The site on bacterial CutA, a divalent-cation tolerance protein, poses a mixed chemical problem: a binder must accommodate acidic and basic side chains, exposed backbone groups and aromatic rings within one patch. The binder here is a nanobody, with residues numbered sequentially along each chain. All structures and binding effects are computed estimates that await experimental testing.

Target: MDAIIQVTTTGDSKEMMEKIGRIIVEQRLASCAQVGGPIKSIYRWKGKIEETEEWVCILKSTKVHYEDIQKKIRELHSYEVPEIVSIEIDRALPDYERWVRDETENHR

Starting nanobody: QVQLQESGGGLVQAGGSLRLSCAASGNTFSDRSMGWYRQAPGKEREFVAAIKSDGSTNYADSVKGRFTISRDNAKNTVYLQMNSLKPEDTAVYYCASIGPAYWGQGTQVTVSS

Modelled complex:
């Protein structure tokens, strides 16, 4: 049984995060996209601490779709090396898990 | 660390063209994604176009087919060719080094009917 996953990406444009989420859901690569922000991103870059404002796109899908999701995000994202990370969802409400699977099954 | 200088803005009639330039100085240009953003009065800044180090490009839907972003790594310069300009393209256009972001001062583009 293929695991359900959460994929997270971030960027400096709310419009871009919304576009990514919309396209991925429309193509049935994810059951939903949740866009939030702004967030404060704090990171070390070339020896200096940088702080920027970003937006987050969170996707619910199944593990079999991860590589297609990553490819689509890279095509749409403006960053050279965007954050694209996945975690497996250990437990979910059974009806929610079924819905996630149903909404991503028709991709084939 | 990166200094960005835009040029090429101005007044143009609808249907016309402009080419914006952004000269980068400081650290390496060639390994960075570069882009253009714009901000019209009373609106939030919006993404226009980006070009990655490998030459791949992304455009906002509102400009796709009319605008072309390009880069010349030998000159540390990124360009935005803007064709078929519309009054709604009127904005201050900003060059940016994307992720982490560095910004230029902006150049005004005004498109009259």
């Amino acid at each position: 049984m293929d695991a359900i996953i959460q994929v997270t990406t971030t960027g400096d444009s709310k419009e871009m995060m919304e576009k990514i989420g919309r396209i991925i859901v429309e193509q049935r690569l994810a059951s939903c996209a949740q866009v939030g922000g702004p967030i404060k991103s704090i990171y070390r870059w070339k020896g200096k601490i940088e702080e920027t404002e970003e937006w987050v796109c969170i996707l619910k899908s199944t593990k079999v779709h991860y590589e297609d999701i990553q490819k689509k995000i890279r095509e749409l994202h403006s960053y050279e090396v965007p954050e694209i990370v996945s975690i497996e969802i250990d437990r979910a409400l059974p009806d929610y898990e079924r819905w996630v699977r149903d909404e991503t099954e028709n991709h084939r | 660390q990166v200094q960005l200088q835009e040029s090429g803005g101005g007044l143009v009639q609808a249907g016309g063209s402009l080419r914006l330039s952004c000269a980068a100085s400081g650290n390496t240009f060639s390994d960075r994604s570069m882009g253009w953003y714009r901000q019209a009065p009373g609106k939030e800044r919006e993404f226009v176009a980006a070009i990655k180090s490998d030459g791949s490009t992304n455009y906002a839907d509102s400009v796709k087919g009319r605008f072309t972003i390009s880069r010349d790594n030998a000159k540390n310069t990124v360009y935005l060719q803007m064709n078929s300009l519309k009054p709604e393209d009127t904005a201050v256009y900003y060059c940016a080094s994307i992720g982490p972001a560095y910004w230029g001062q902006g150049t005004q583009v005004t498109v009259s009917s």

Initially, nanobody S33, K52, S53 and N58 hydrogen-bond to the target's R74–E80 stretch, which runs from a helix into a loop. CDR3 lies against target aromatic rings, while framework Y37 and D61 engage target D12 and K19. Each trial is compared with the best design so far, called the reference.

## Trial 1: position 98

Changing I to D at position 98, in CDR3, leaves the predicted ranking about level. The isoleucine packs against target S78 and Y79, whereas the aspartate only grazes target E80. That packing appears dispensable in this background, but the edit is not kept.

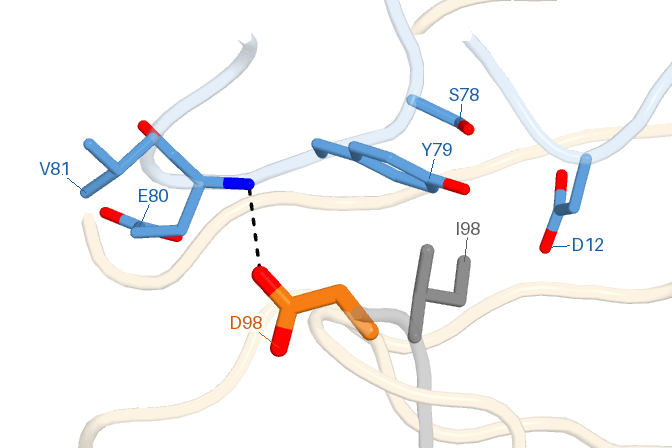
I to D at position 98 near target S78, Y79 and E80, with the old side chain gray, the new one orange and target residues blue. These views use one predicted model apiece and draw its polar contacts as dashes; some don't hold up in repeat predictions, and the text doesn't count them.

## Trial 2: position 52

With K to E at position 52, in CDR2, the design falls far behind in the prediction. The lysine donates a hydrogen bond to the backbone of target R74, and the variant has no reliable pose. Glutamate cannot donate that bond and is probably repelled by carbonyl oxygens at the helix end.

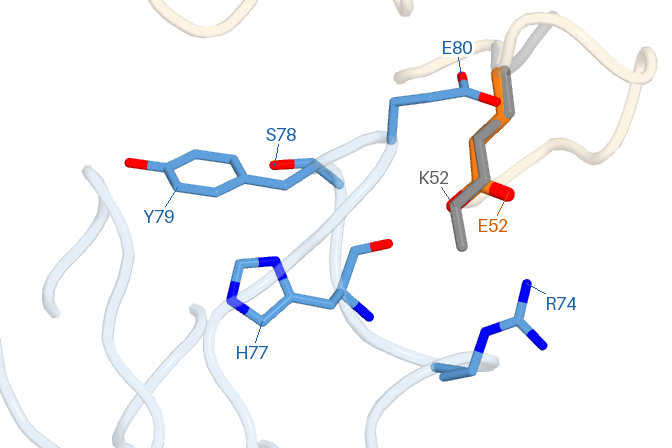
K to E at position 52, overlaid on the reference pose near target R74, H77 and S78.

## Trial 3: position 53

S to N at position 53, also in CDR2, ranks lower. Serine hydrogen-bonds to target E80 through both backbone and side chain, while the variant cannot be placed with confidence. Asparagine is also a donor, so its greater length may be what spoils the fit.

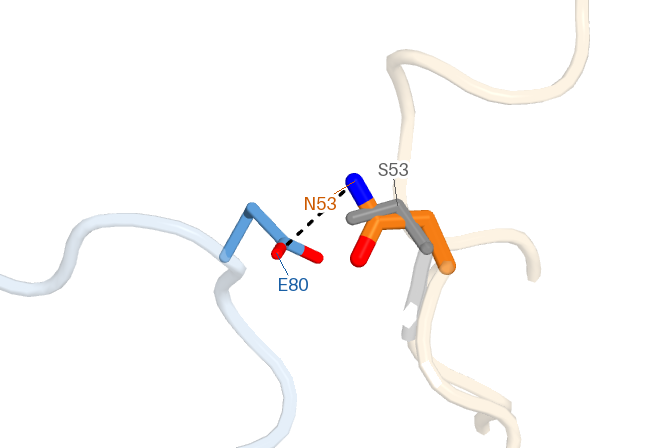
S to N at position 53 beside target E80.

## Trial 4: position 31

D to G at position 31, in CDR1, is expected to enhance affinity and enters the reference. Either residue makes only marginal contact with target E80, so the contacts do not explain the gain. Removing a negative charge near that glutamate, or freeing the backbone, might help.

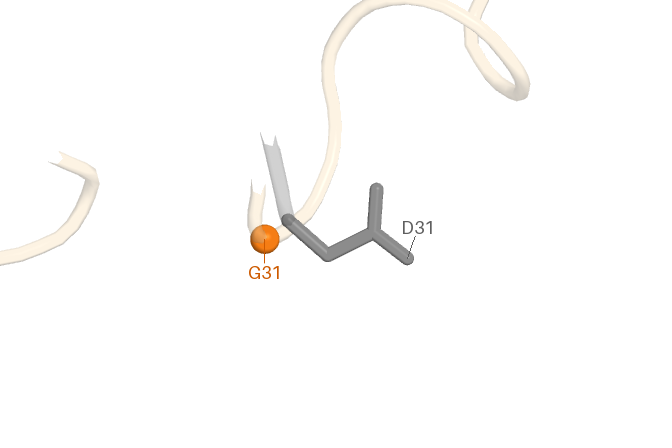
D to G at position 31, with no target residue close enough to be drawn.

## Trial 5: position 100

Replacing P with L at position 100, in CDR3, is expected to reduce affinity sharply. Proline rests against target Y43 and W45, and leucine yields no dependable pose. Hydrophobicity alone seems insufficient: proline's compact ring suits aromatic faces and may also hold CDR3 in shape.

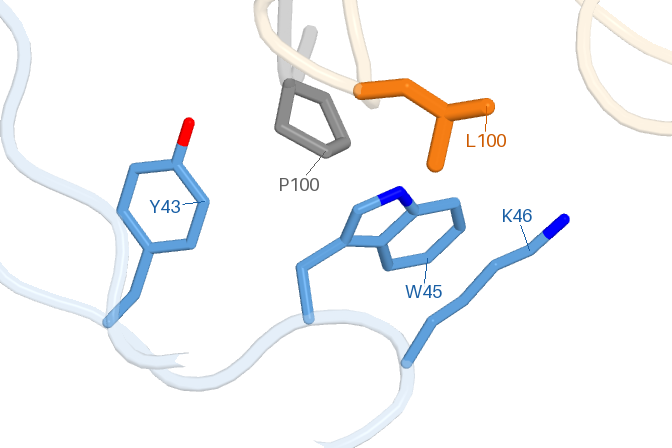
P to L at position 100, overlaid on the reference pose near target Y43 and W45.

## Trial 6: position 99

G to F at position 99, in CDR3, comes out ahead in the prediction and is carried forward. Glycine scarcely reaches target Y79, whereas phenylalanine packs against target Y43, E54 and Y79. The ring plausibly helps by covering surface that glycine leaves open.

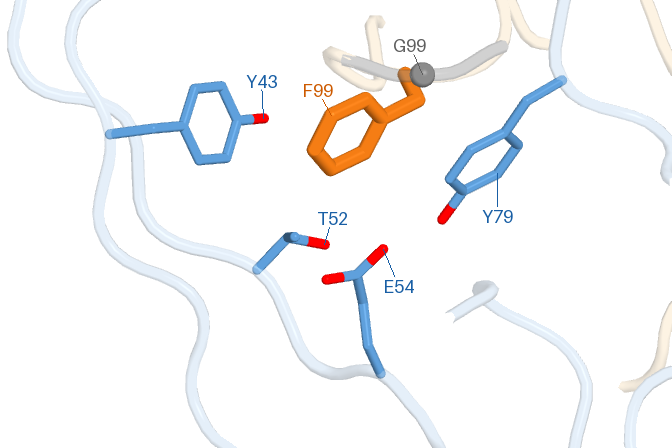
G to F at position 99 among target Y43, E54 and Y79.

## Trial 7: position 98

The design with I to T at position 98 ranks lower. Both residues pack against target Y79, but nanobody S33 exchanges its hydrogen bonds to target E80 for packing on Y79 and E80. Nanobody E46 also approaches the like-charged target E15. The cost may lie in these wider shifts, since the local contact survives.

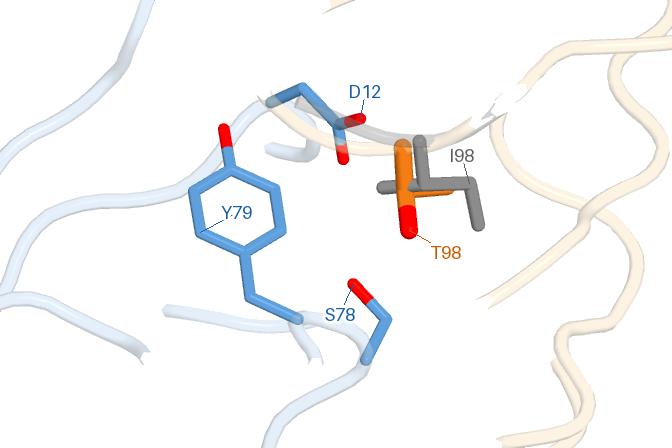
I to T at position 98 near target D12, S78 and Y79.

## Trial 8: positions 27 and 53

Together, N to D at position 27 and S to R at position 53 rank far lower. N27, in CDR1, only brushes target K46, while S53 bonds closely to target E80. The variant has no credible pose, although each new charge could complement its neighbor. Arginine's bulk is a plausible cause, given trial 3, but the edits are not separated.

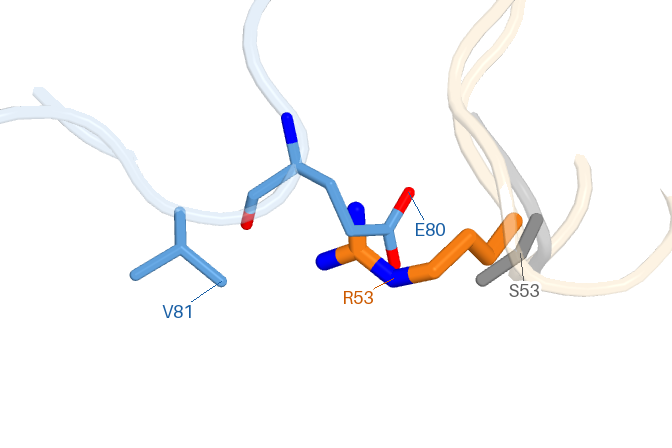
S to R at position 53, overlaid on the reference pose near target E80 and V81.

## Trial 9: positions 33 and 59

S to N at position 33 with Y to F at position 59 comes out far behind in the prediction. S33, in CDR1, hydrogen-bonds to target S78 and E80, whereas Y59, in CDR2, lies at the edge of target K19. No convincing pose remains. Crowding at the closely engaged position 33 seems likelier than an effect of the missing tyrosine hydroxyl, though either could contribute.

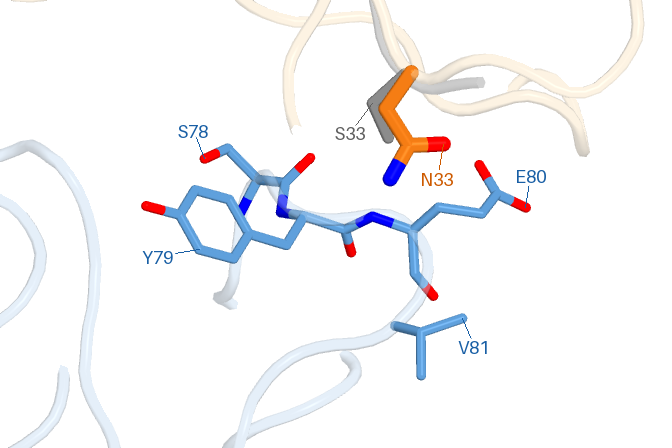
S to N at position 33, overlaid on the reference pose near target S78, Y79 and E80.

## Trial 10: positions 31 and 102

Combining G to D at position 31 with Y to Q at position 102 leaves expected affinity essentially unchanged, and neither edit is kept. Position 31 stays peripheral to target E80. In CDR3, tyrosine's hydrogen bond to target W45 disappears, and glutamine finds no lasting contact. The tie suggests that this bond is dispensable and tempers the case for glycine from trial 4.

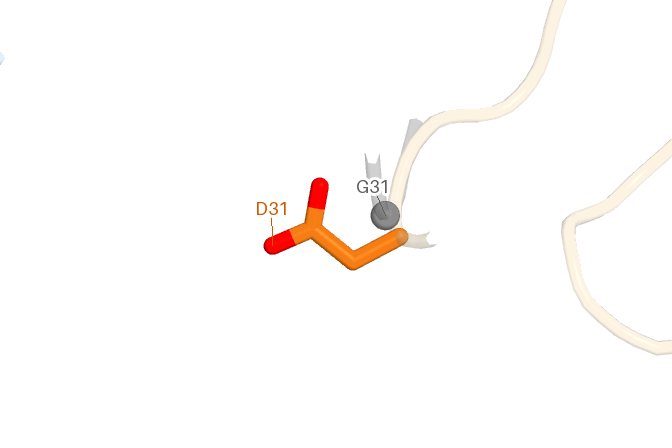
G to D at position 31, with no target residue near enough to appear.

## Trial 11: position 98

I to W at position 98 is expected to reduce affinity. Tryptophan retains packing on target Y79, adds S78 and hydrogen-bonds to target D12. Meanwhile, nanobody S33 trades its hydrogen bonds to target E80 for packing, and nanobody N58 loses its bond to the target E75 backbone. The large ring may gain local contacts by displacing the rest of the interface.

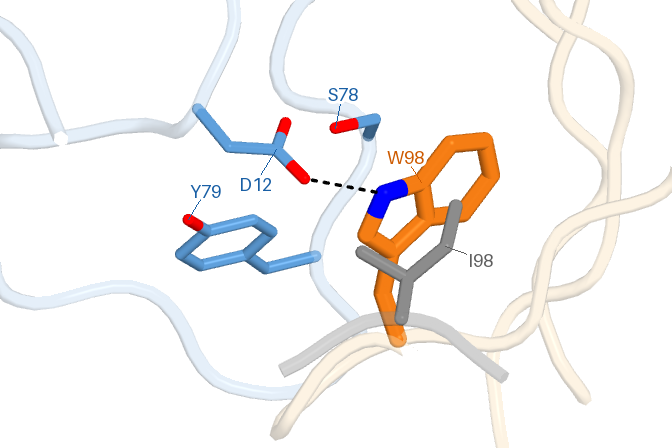
I to W at position 98 beside target D12, S78 and Y79.

## Trial 12: position 33

With S to K at position 33, the design ranks much lower. Serine's hydrogen bonds to target S78 and E80 give way to an uncertain pose. Lysine could in principle pair with E80, but its long chain probably cannot fit where CDR1 meets the target loop.

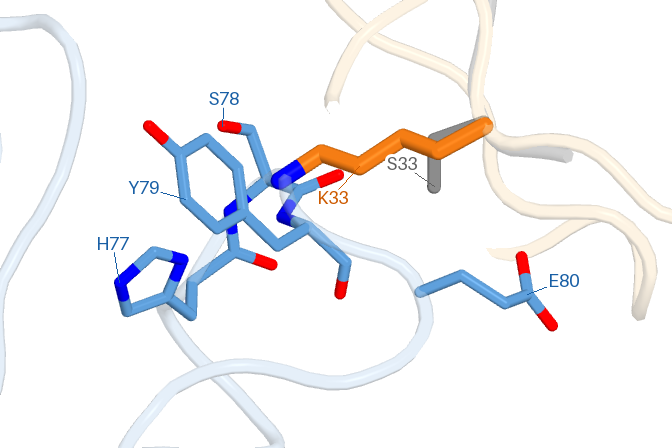
S to K at position 33, overlaid on the reference pose near target S78, Y79 and E80.

## Trial 13: positions 53 and 99

S to K at position 53 plus F to Y at position 99 is expected to reduce affinity greatly. The reference has S53 bonded to target E80 and F99 against target Y43, E54 and Y79, but the variant has no trustworthy placement. Lysine fits the pattern of setbacks with larger residues at position 53, although tyrosine's added hydroxyl may share responsibility.

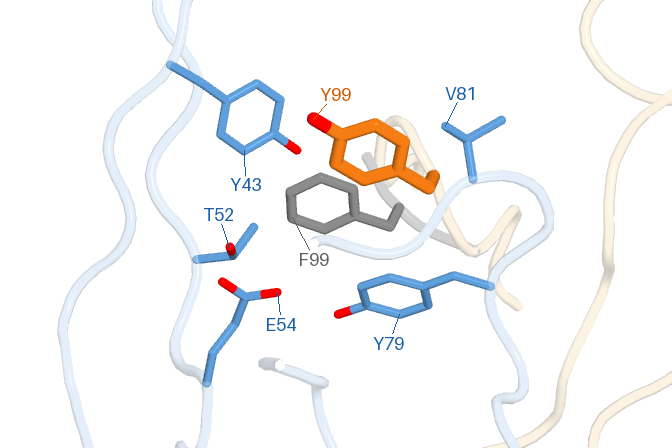
F to Y at position 99 near target Y43, E54 and Y79.

## Trial 14: positions 58 and 99

N to T at position 58 with F to N at position 99 ranks higher, and both edits enter the reference. In CDR2, N58 hydrogen-bonds to the backbone of target E75 and L76. Threonine keeps the L76 bond and packs against L76 and S78, as suits a side chain with both hydroxyl and methyl groups. N99 retains packing only on target Y79, while nanobody P100 gains target E50.

Nanobody S33 again trades hydrogen bonds to target E80 for packing, so that exchange alone is unlikely to explain trials 7 and 11. Neither edit can take sole credit, but position 99 evidently need not be aromatic in this combination.

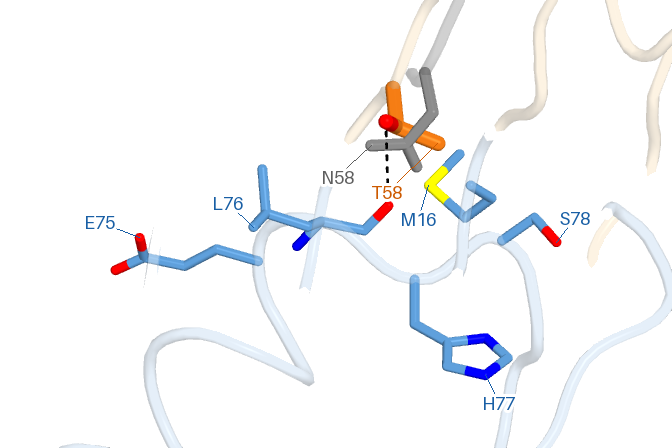
N to T at position 58 near target E75, L76 and S78.

## Trial 15: position 100

P to K at position 100 puts the design far behind in the prediction. Proline now packs against target Y43, W45 and E50, and lysine produces no well-defined pose despite the nearby acid and aromatic rings. As with leucine, losing proline's shape and rigidity is the likely cost.

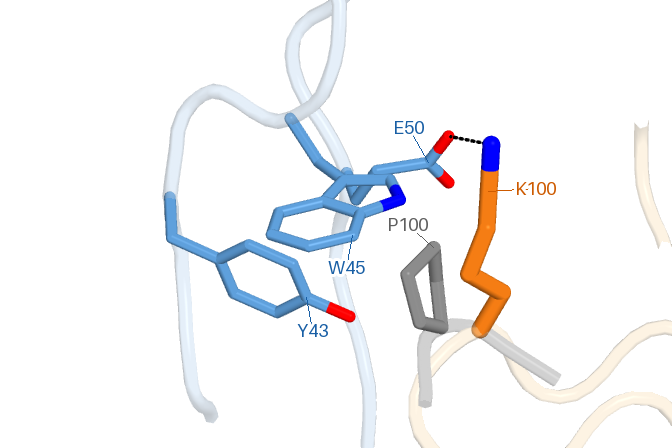
P to K at position 100 near target Y43, W45 and E50.

## Trial 16: position 33

S to A at position 33 ranks about level, so serine stays. Alanine loses the hydrogen bond to the target S78 backbone but preserves packing on target E80 and its own backbone bond to that residue. Small size thus appears more important here than the hydroxyl.

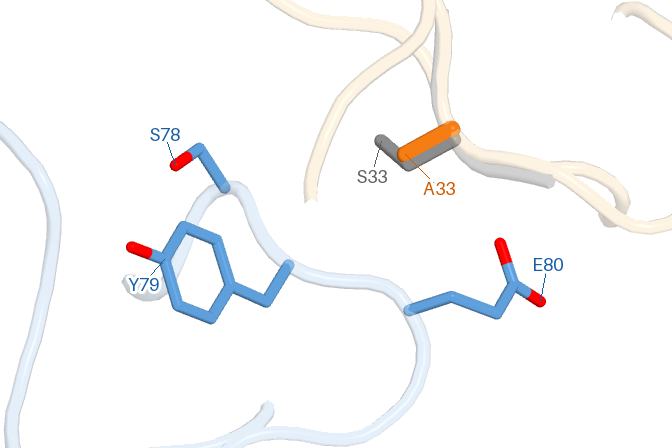
S to A at position 33 beside target S78, Y79 and E80.

## Trial 17: position 98

I to K at position 98 comes out behind in the prediction. Lysine still packs against target Y79 and adds a salt bridge to target D12, so the contacts do not account for the decline. The cost of stripping water from the charged groups may outweigh their pairing.

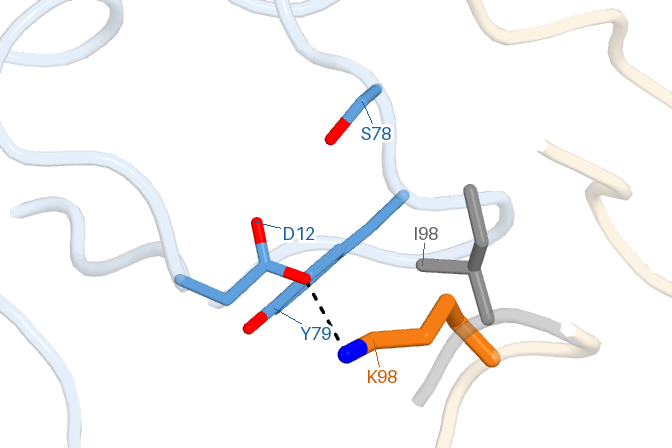
I to K at position 98 near target D12, S78 and Y79.

## What the predictions favor

The best design comes from trial 14 and carries D to G at position 31, N to T at position 58 and G to N at position 99. It ranks far higher than the starting nanobody, with a moderately confident predicted interface.

Final nanobody: QVQLQESGGGLVQAGGSLRLSCAASGNTFSGRSMGWYRQAPGKEREFVAAIKSDGSTTYADSVKGRFTISRDNAKNTVYLQMNSLKPEDTAVYYCASINPAYWGQGTQVTVSS

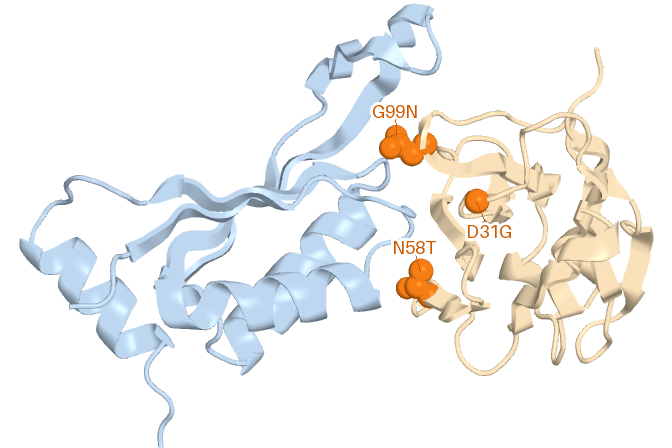
The final complex, with the target pale blue, the nanobody pale orange and side chains that differ from the start as orange spheres.

The predictions favor a close fit to the target's R74–E80 stretch. This calls for a small residue, serine or alanine, at nanobody position 33, lysine at 52 to bond with the target R74 and H77 backbone, and serine at 53 for target E80. Target Y43, W45 and E50 are best served by proline at 100. Threonine at 58, against target L76 and S78, is favored together with asparagine at 99, against target Y79. Isoleucine remains unsurpassed at 98, and support for glycine at 31 is tentative.

Framework contacts complete the modelled interface but are untested by edits: Y37 with target D12, F47 with target M16 and S78, and D61 with target K19.

The edits to avoid are larger side chains at 33 or 53, charge reversal at 52 and replacement of the proline at 100. On this surface, an added hydrogen bond or a complementary charge does not by itself improve predicted affinity, and preserving the close fit appears to matter more.